Student: One target lysine lies among several binder side chains and also takes a hydrogen bond from the binder's backbone. It belongs to a Mop domain-containing protein from Planctomycetota.

The target is: MANKLCGTIVAITQGHIHAHIKILWKEIPLNVIITRASCEDMHLLAGDTISVLIKGTDIMIAKAFSGMLSARNRARGMVRQIIQGDVLSKIYVESQGDMLYAIITNASLEEMGIKEGDEITAIVKSTELILSKGV

The starting 72-residue minibinder is: VTNEEILEFLIDHADDEAFYKDENGESQREFILRKFSEKFGEPSDEIIKIINDFIADDLTSESLQKLASKLF

How do they meet?

Tutor: All structures and outcomes here are computed, not measured. That lysine is the target's Lys55, which forms a patch with Ala2, Leu53 and Ile130. The binder approaches mainly through helices 1 and 4. Each mutant changes the parent, meaning the best binder so far.

Student: What do you predict for leucine 64 to alanine with leucine 67 to isoleucine?

Tutor: Stronger engagement is predicted, so this becomes the parent. In helix 4, Leu64 touches the target's Lys55 and Ile130, while Ala64 keeps only Ile130. Position 67 has no steady contact either way. Elsewhere, binder Phe72 gains target Met42, though some polar contacts disappear. Neither substitution can be credited alone.

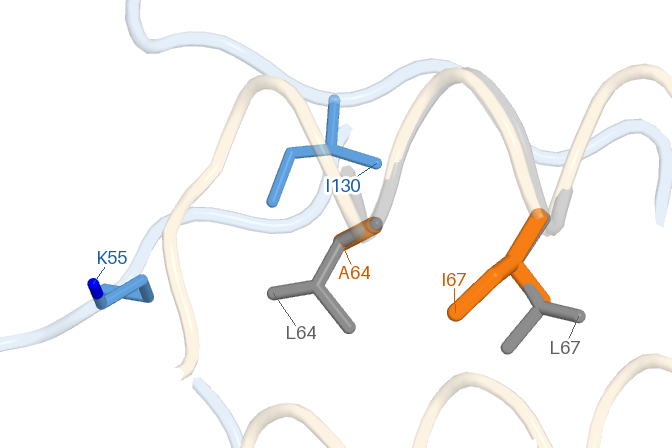
Leucine 64 to alanine and leucine 67 to isoleucine, with old side chains gray, new ones orange, and target Lys55 and Ile130 blue. The close-ups each come from a single predicted structure, whose polar contacts are dashed; the text counts only contacts that most of the models share.

Student: Does phenylalanine 72 to glycine give better predicted affinity than the parent has?

Tutor: No, predicted affinity is poorer. The binder's terminal ring rests against target Met42, Ser132 and Lys133, whereas glycine only grazes Lys133. Losing that nonpolar cover probably explains the cost.

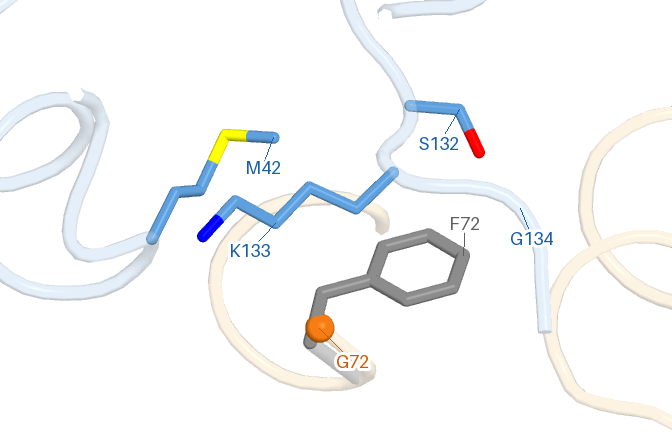
Phenylalanine 72 to glycine, beside target Met42, Ser132 and Lys133.

Student: How does affinity change with threonine 60 to tyrosine plus serine 69 to threonine?

Tutor: Predicted affinity falls sharply. In the parent, loop residue Thr60 brushes target Lys55, and Ser69 in helix 4 meets target Ser38. The mutant cannot be placed reliably, and this pair alone cannot tell us which substitution is responsible.

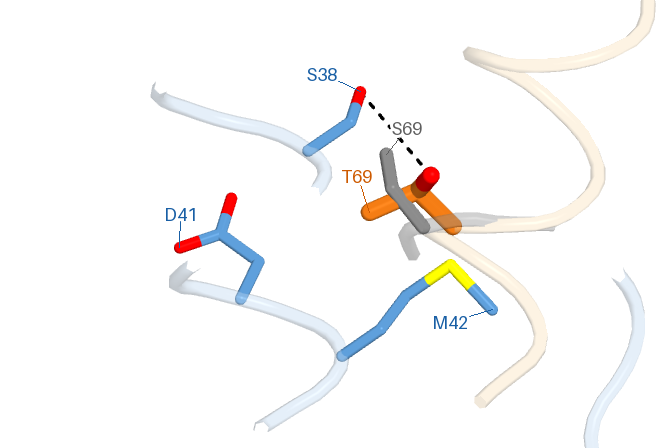
Serine 69 to threonine, near target Ser38, Asp41 and Met42.

Student: Is threonine 60 to tyrosine alone predicted to bind better or less well than the parent?

Tutor: Much weaker binding is predicted, again without a dependable complex. Tyrosine is therefore enough to do the damage, perhaps because the loop has no room for a ring near target Lys55. The effect of the binder's Thr69 remains unknown.

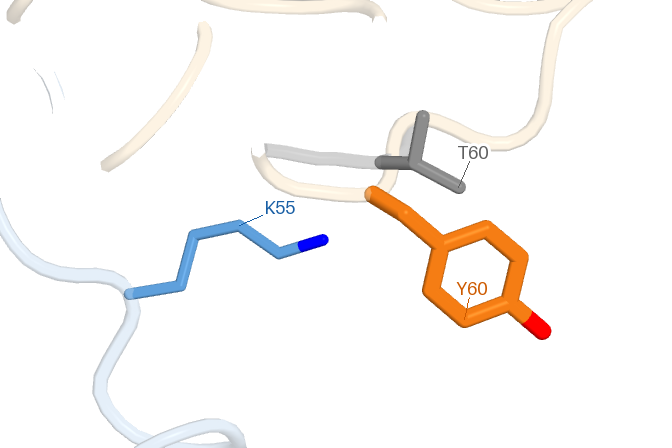
Threonine 60 to tyrosine, next to target Lys55.

Student: Is glutamate 8 to aspartate with isoleucine 11 to alanine a gain, a loss or neutral?

Tutor: A large predicted loss, leaving the binder's placement uncertain. In helix 1, Glu8 forms a salt bridge with target Lys4, and Ile11 nestles among target Ala2, Leu53, Lys55 and Ile130. Shortening could weaken either interaction, but their effects are not separated.

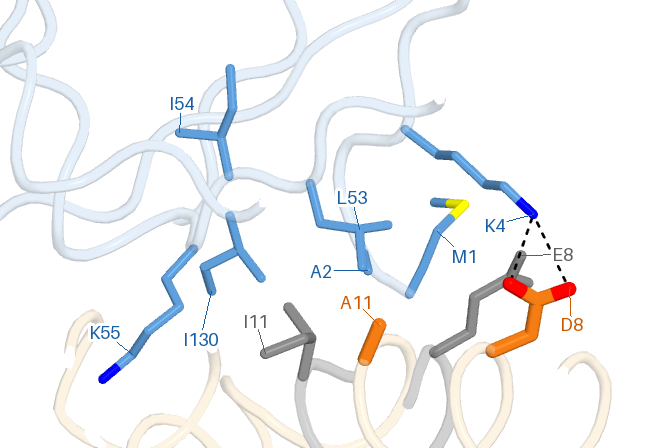
Glutamate 8 to aspartate and isoleucine 11 to alanine, with target Lys4, Leu53, Lys55 and Ile130.

Student: What consequence do you expect from isoleucine 11 to tyrosine?

Tutor: Far weaker engagement is expected, with no convincing bound arrangement. Isoleucine suits the largely nonpolar surface around target Leu53 and Ile130. A long aromatic side chain with a hydroxyl tip is plausibly too much for that space.

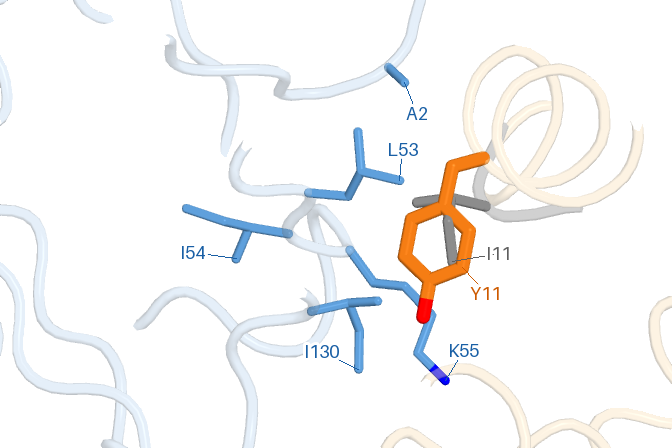
Isoleucine 11 to tyrosine, among target Ala2, Leu53, Lys55 and Ile130.

Student: Does phenylalanine 72 to tyrosine improve on the parent's affinity?

Tutor: No, modelled affinity is poorer. Tyrosine still touches target Met42 and Lys133, and adds hydrogen bonds to Ser132 and the Lys133 backbone. However, binder Leu7 loses target Leu53 and Ser132. New hydrogen bonds may not repay lost packing, since polar groups must give up water to form them.

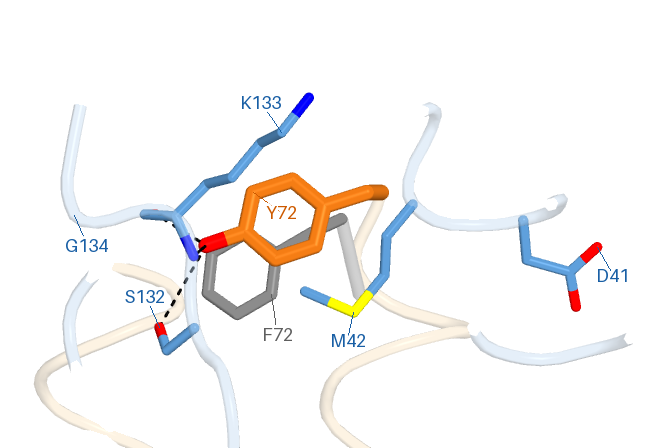
Phenylalanine 72 to tyrosine, beside target Met42, Ser132 and Lys133.

Student: Describe the change from aspartate 12 to glycine with phenylalanine 19 to alanine.

Tutor: Predicted affinity drops steeply, and no trustworthy complex emerges. In the parent, Asp12 hydrogen-bonds to the backbone of target Met1, while Phe19 lies across target Ile83, Gly85, Leu88, Ser89 and Lys90. Both helix 1 side chains are stripped back, and glycine may loosen the helix, so the blame cannot be assigned.

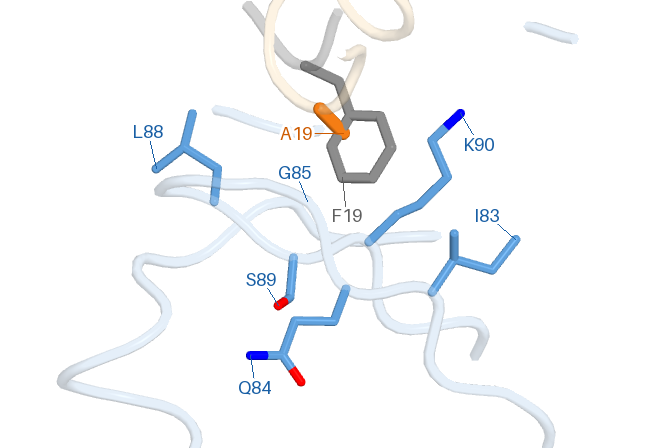
Phenylalanine 19 to alanine, against target Ile83, Gly85, Leu88 and Lys90.

Student: What binding would one anticipate from glutamate 8 to serine with glutamine 65 to leucine?

Tutor: The predicted result is much weaker binding, with the docking unresolved. Serine cannot reproduce the salt bridge to target Lys4. Leucine's side chain cannot replace the hydrogen bond from Gln65, in binder helix 4, to the backbone of target Leu131. Either loss could matter.

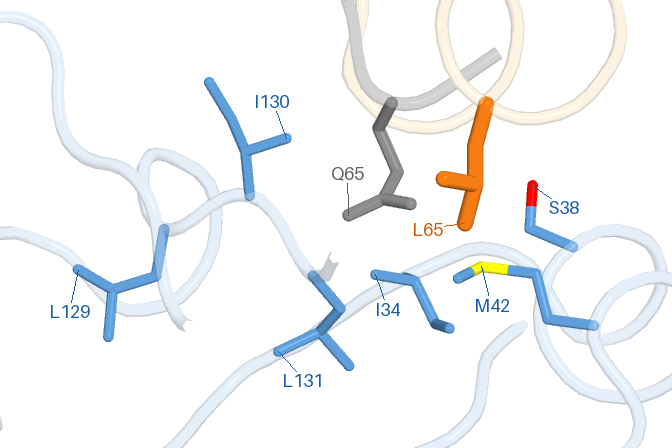
Glutamine 65 to leucine, with the mutant overlaid on the parent's pose near target Ile34, Ile130 and Leu131.

Student: Label alanine 68 to isoleucine as gain, loss or neutral.

Tutor: A large computed loss. Ala68 in helix 4 only skims target Met42 and Leu131, and with isoleucine the binder finds no reliable placement. Light contact apparently need not mean there is room for a bigger, branched side chain.

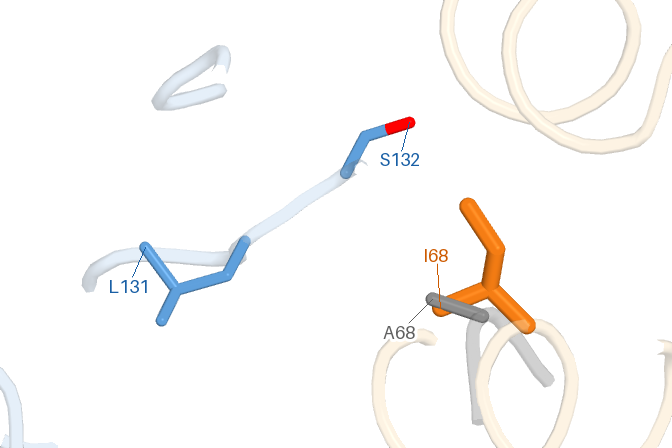
Alanine 68 to isoleucine, near target Leu131 and Ser132.

Student: Predict the consequence of glutamine 65 to glutamate.

Tutor: Modelled engagement is weaker. The side chain keeps target Ile34 but leaves Ile130 and the Leu131 backbone, hydrogen-bonding to Thr35 and Ser38 instead. Glutamine's amide can donate a hydrogen bond and glutamate's carboxylate cannot, which may explain the switch.

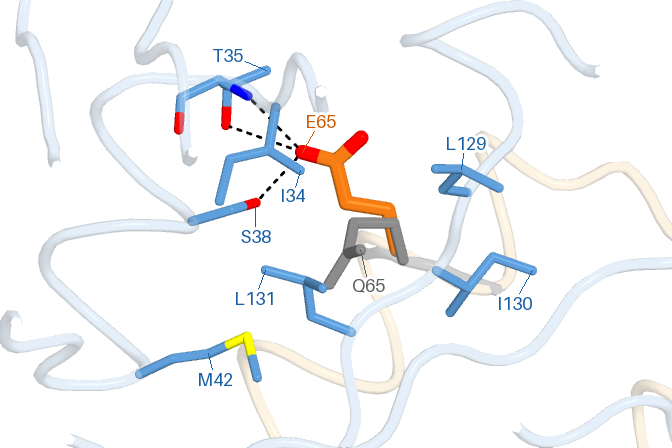
Glutamine 65 to glutamate, with target Ile34, Thr35, Ser38 and Leu131.

Student: Does serine 61 to valine give better computed affinity?

Tutor: No, predicted affinity is far poorer. Both residues sit against target Glu128 and Ile130 from helix 4, so those contacts do not explain the drop. A branched, nonpolar group may be awkward beside the acidic Glu128.

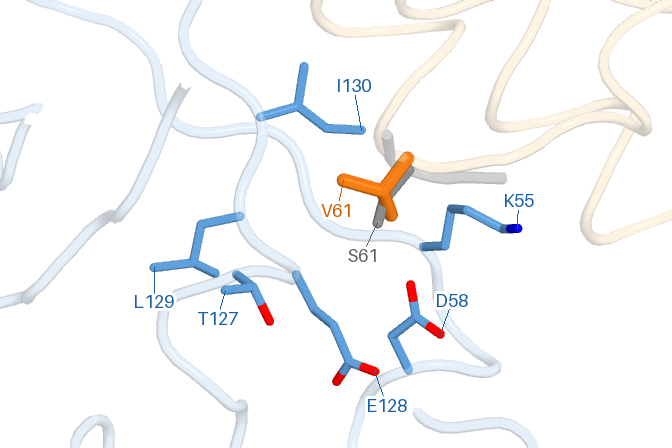
Serine 61 to valine, near target Asp58, Glu128 and Ile130.

Student: What happens to affinity with histidine 13 to lysine?

Tutor: Predicted affinity rises, and Lys13 joins the parent. Neither residue at this helix 1 position holds a steady target contact. Binder Glu4 gains a hydrogen bond to target Ser132, but the contacts offer no direct explanation.

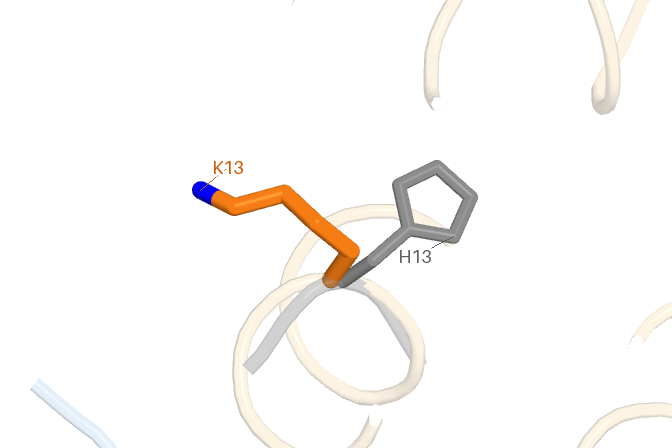
Histidine 13 to lysine, with no target residue close enough to draw.

Student: Would one expect serine 61 to aspartate to bind better or less well than this parent?

Tutor: Weaker binding is predicted. Serine hydrogen-bonds to target Glu128 in this parent. Aspartate gains a salt bridge with target Lys55, but brings its negative charge close to target Asp58 and Glu128. Repulsion plausibly outweighs the attraction.

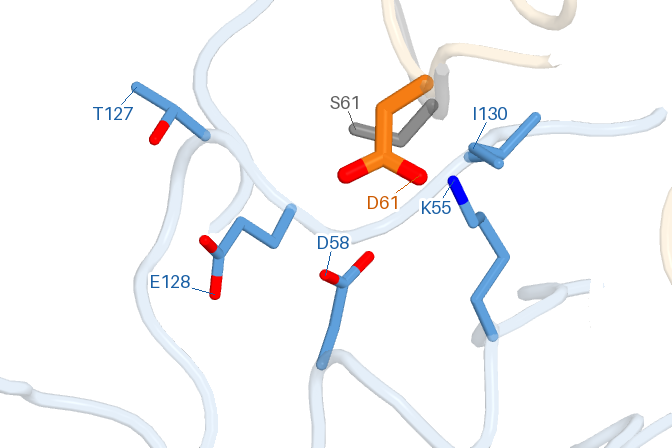
Serine 61 to aspartate, among target Lys55, Asp58 and Glu128.

Student: Is isoleucine 11 to valine a gain, a loss or neutral?

Tutor: A predicted gain, and it is carried forward. Valine keeps target Ala2, Leu53, Lys55 and Ile130 with one carbon fewer. Binder Asp12 gains a hydrogen bond to the target's Ala2 backbone and binder Ala68 settles against target Met42, although binder Glu4 loses hydrogen bonds. A compact branched residue may allow closer seating, consistent with tyrosine's result.

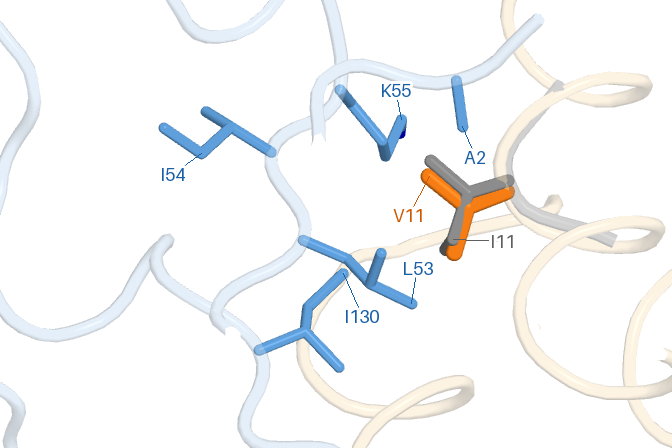
Isoleucine 11 to valine, among target Ala2, Leu53, Lys55 and Ile130.

Student: What do you predict for lysine 21 to glycine?

Tutor: Stronger engagement is expected, making this the parent. The binder's loop gives up a salt bridge with target Asp86 and gains no steady contact, so the contacts do not explain it. Glycine might permit a more comfortable backbone turn.

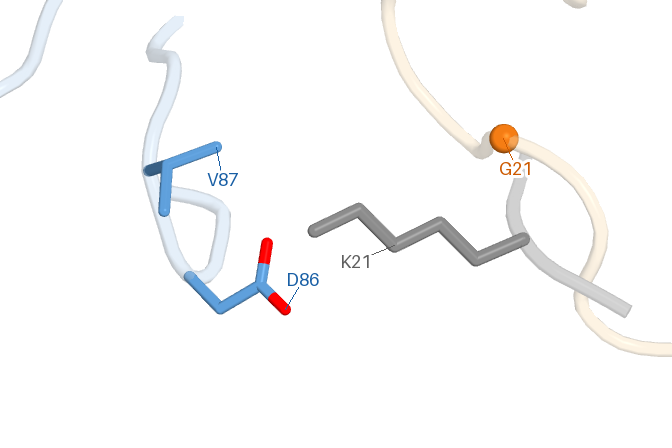
Lysine 21 to glycine, near target Asp86 and Val87.

Student: Does lysine 70 to arginine improve affinity?

Tutor: No, computed affinity is about equal, so the parent keeps lysine. Both residues are positively charged, and neither engages the target steadily from this spot on helix 4.

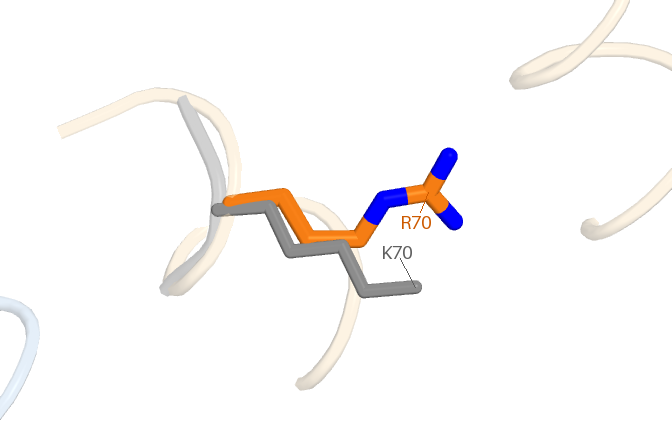
Lysine 70 to arginine, with no target residue near enough to show.

Student: Describe the change from glutamine 65 to valine.

Tutor: Predicted affinity falls a long way. Valine meets target Ser38 and Met42 in place of Ile34, Ile130 and Leu131, and the Leu131 backbone hydrogen bond disappears. Binder Val11 and Ser61 also lose target Ile130. Together with the glutamate result, this suggests that glutamine's reach and amide help position the binder.

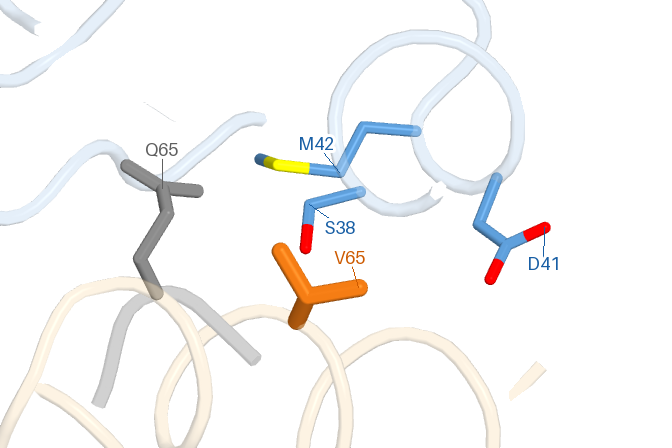
Glutamine 65 to valine, with the parent overlaid on the new pose near target Ser38, Asp41 and Met42.

Student: Is the glutamate 17 to leucine mutant expected to bind better or less well than the parent?

Tutor: Comparable binding is predicted, and the parent stays. Neither residue at this helix 1 position makes lasting target contact. Neighbouring Asp16 loses its salt bridge with target Lys90 at no evident cost.

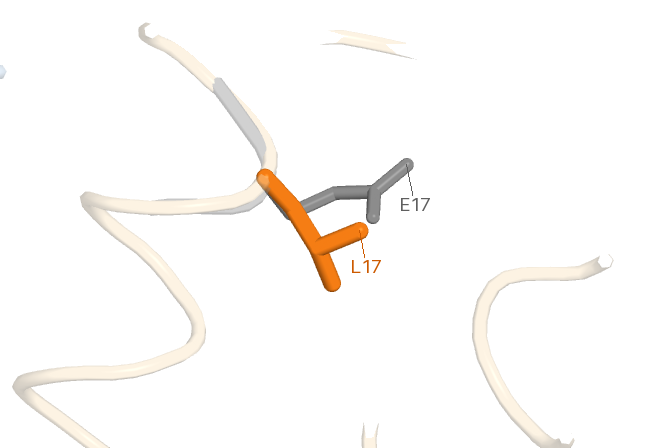
Glutamate 17 to leucine, with no target residue within drawing range.

Student: Which design comes out best overall?

Tutor: It combines isoleucine 11 to valine, histidine 13 to lysine, lysine 21 to glycine, leucine 64 to alanine and leucine 67 to isoleucine. Its predicted binding is far better than the starting design's, and its interface is modelled with confidence.

Its sequence is: VTNEEILEFLVDKADDEAFYGDENGESQREFILRKFSEKFGEPSDEIIKIINDFIADDLTSESAQKIASKLF

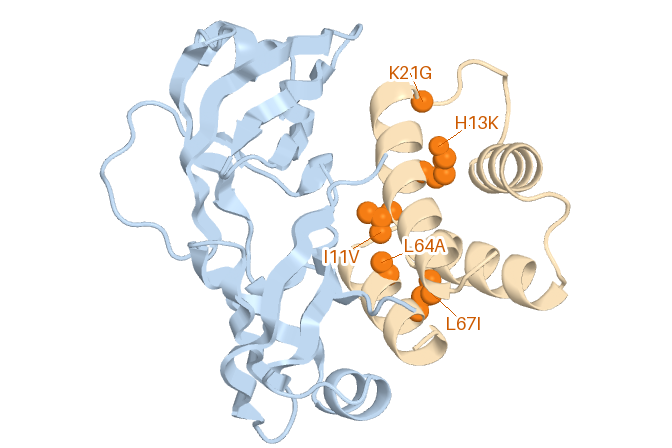
The final complex, with the target pale blue, the binder pale orange and side chains that differ from the start as orange spheres.

Student: What does this target want from a binder?

Tutor: The predictions favor a compact, branched nonpolar residue at binder position 11, against target Leu53, Lys55 and Ile130. They favor glutamine at 65 to reach the target's Leu131 backbone, small neutral serine at 61, alanine at 68, and phenylalanine at 72 beside target Met42.

The best design also keeps Glu8 paired with target Lys4, Asp12 at the target's amino terminus and Phe19 against target Leu88, though these are only changed in pairs. Binder Asp15 hydrogen-bonds to target Tyr101 and the Gly56 and Thr57 backbone, but its importance is untested.

The predictions disfavor added bulk at binder positions 11, 60 and 68, valine or negative charge at 61, losing the amide at 65, and either removing the ring at 72 or adding a hydroxyl to it. On this surface, a good fit appears to count for more than an extra hydrogen bond or salt bridge.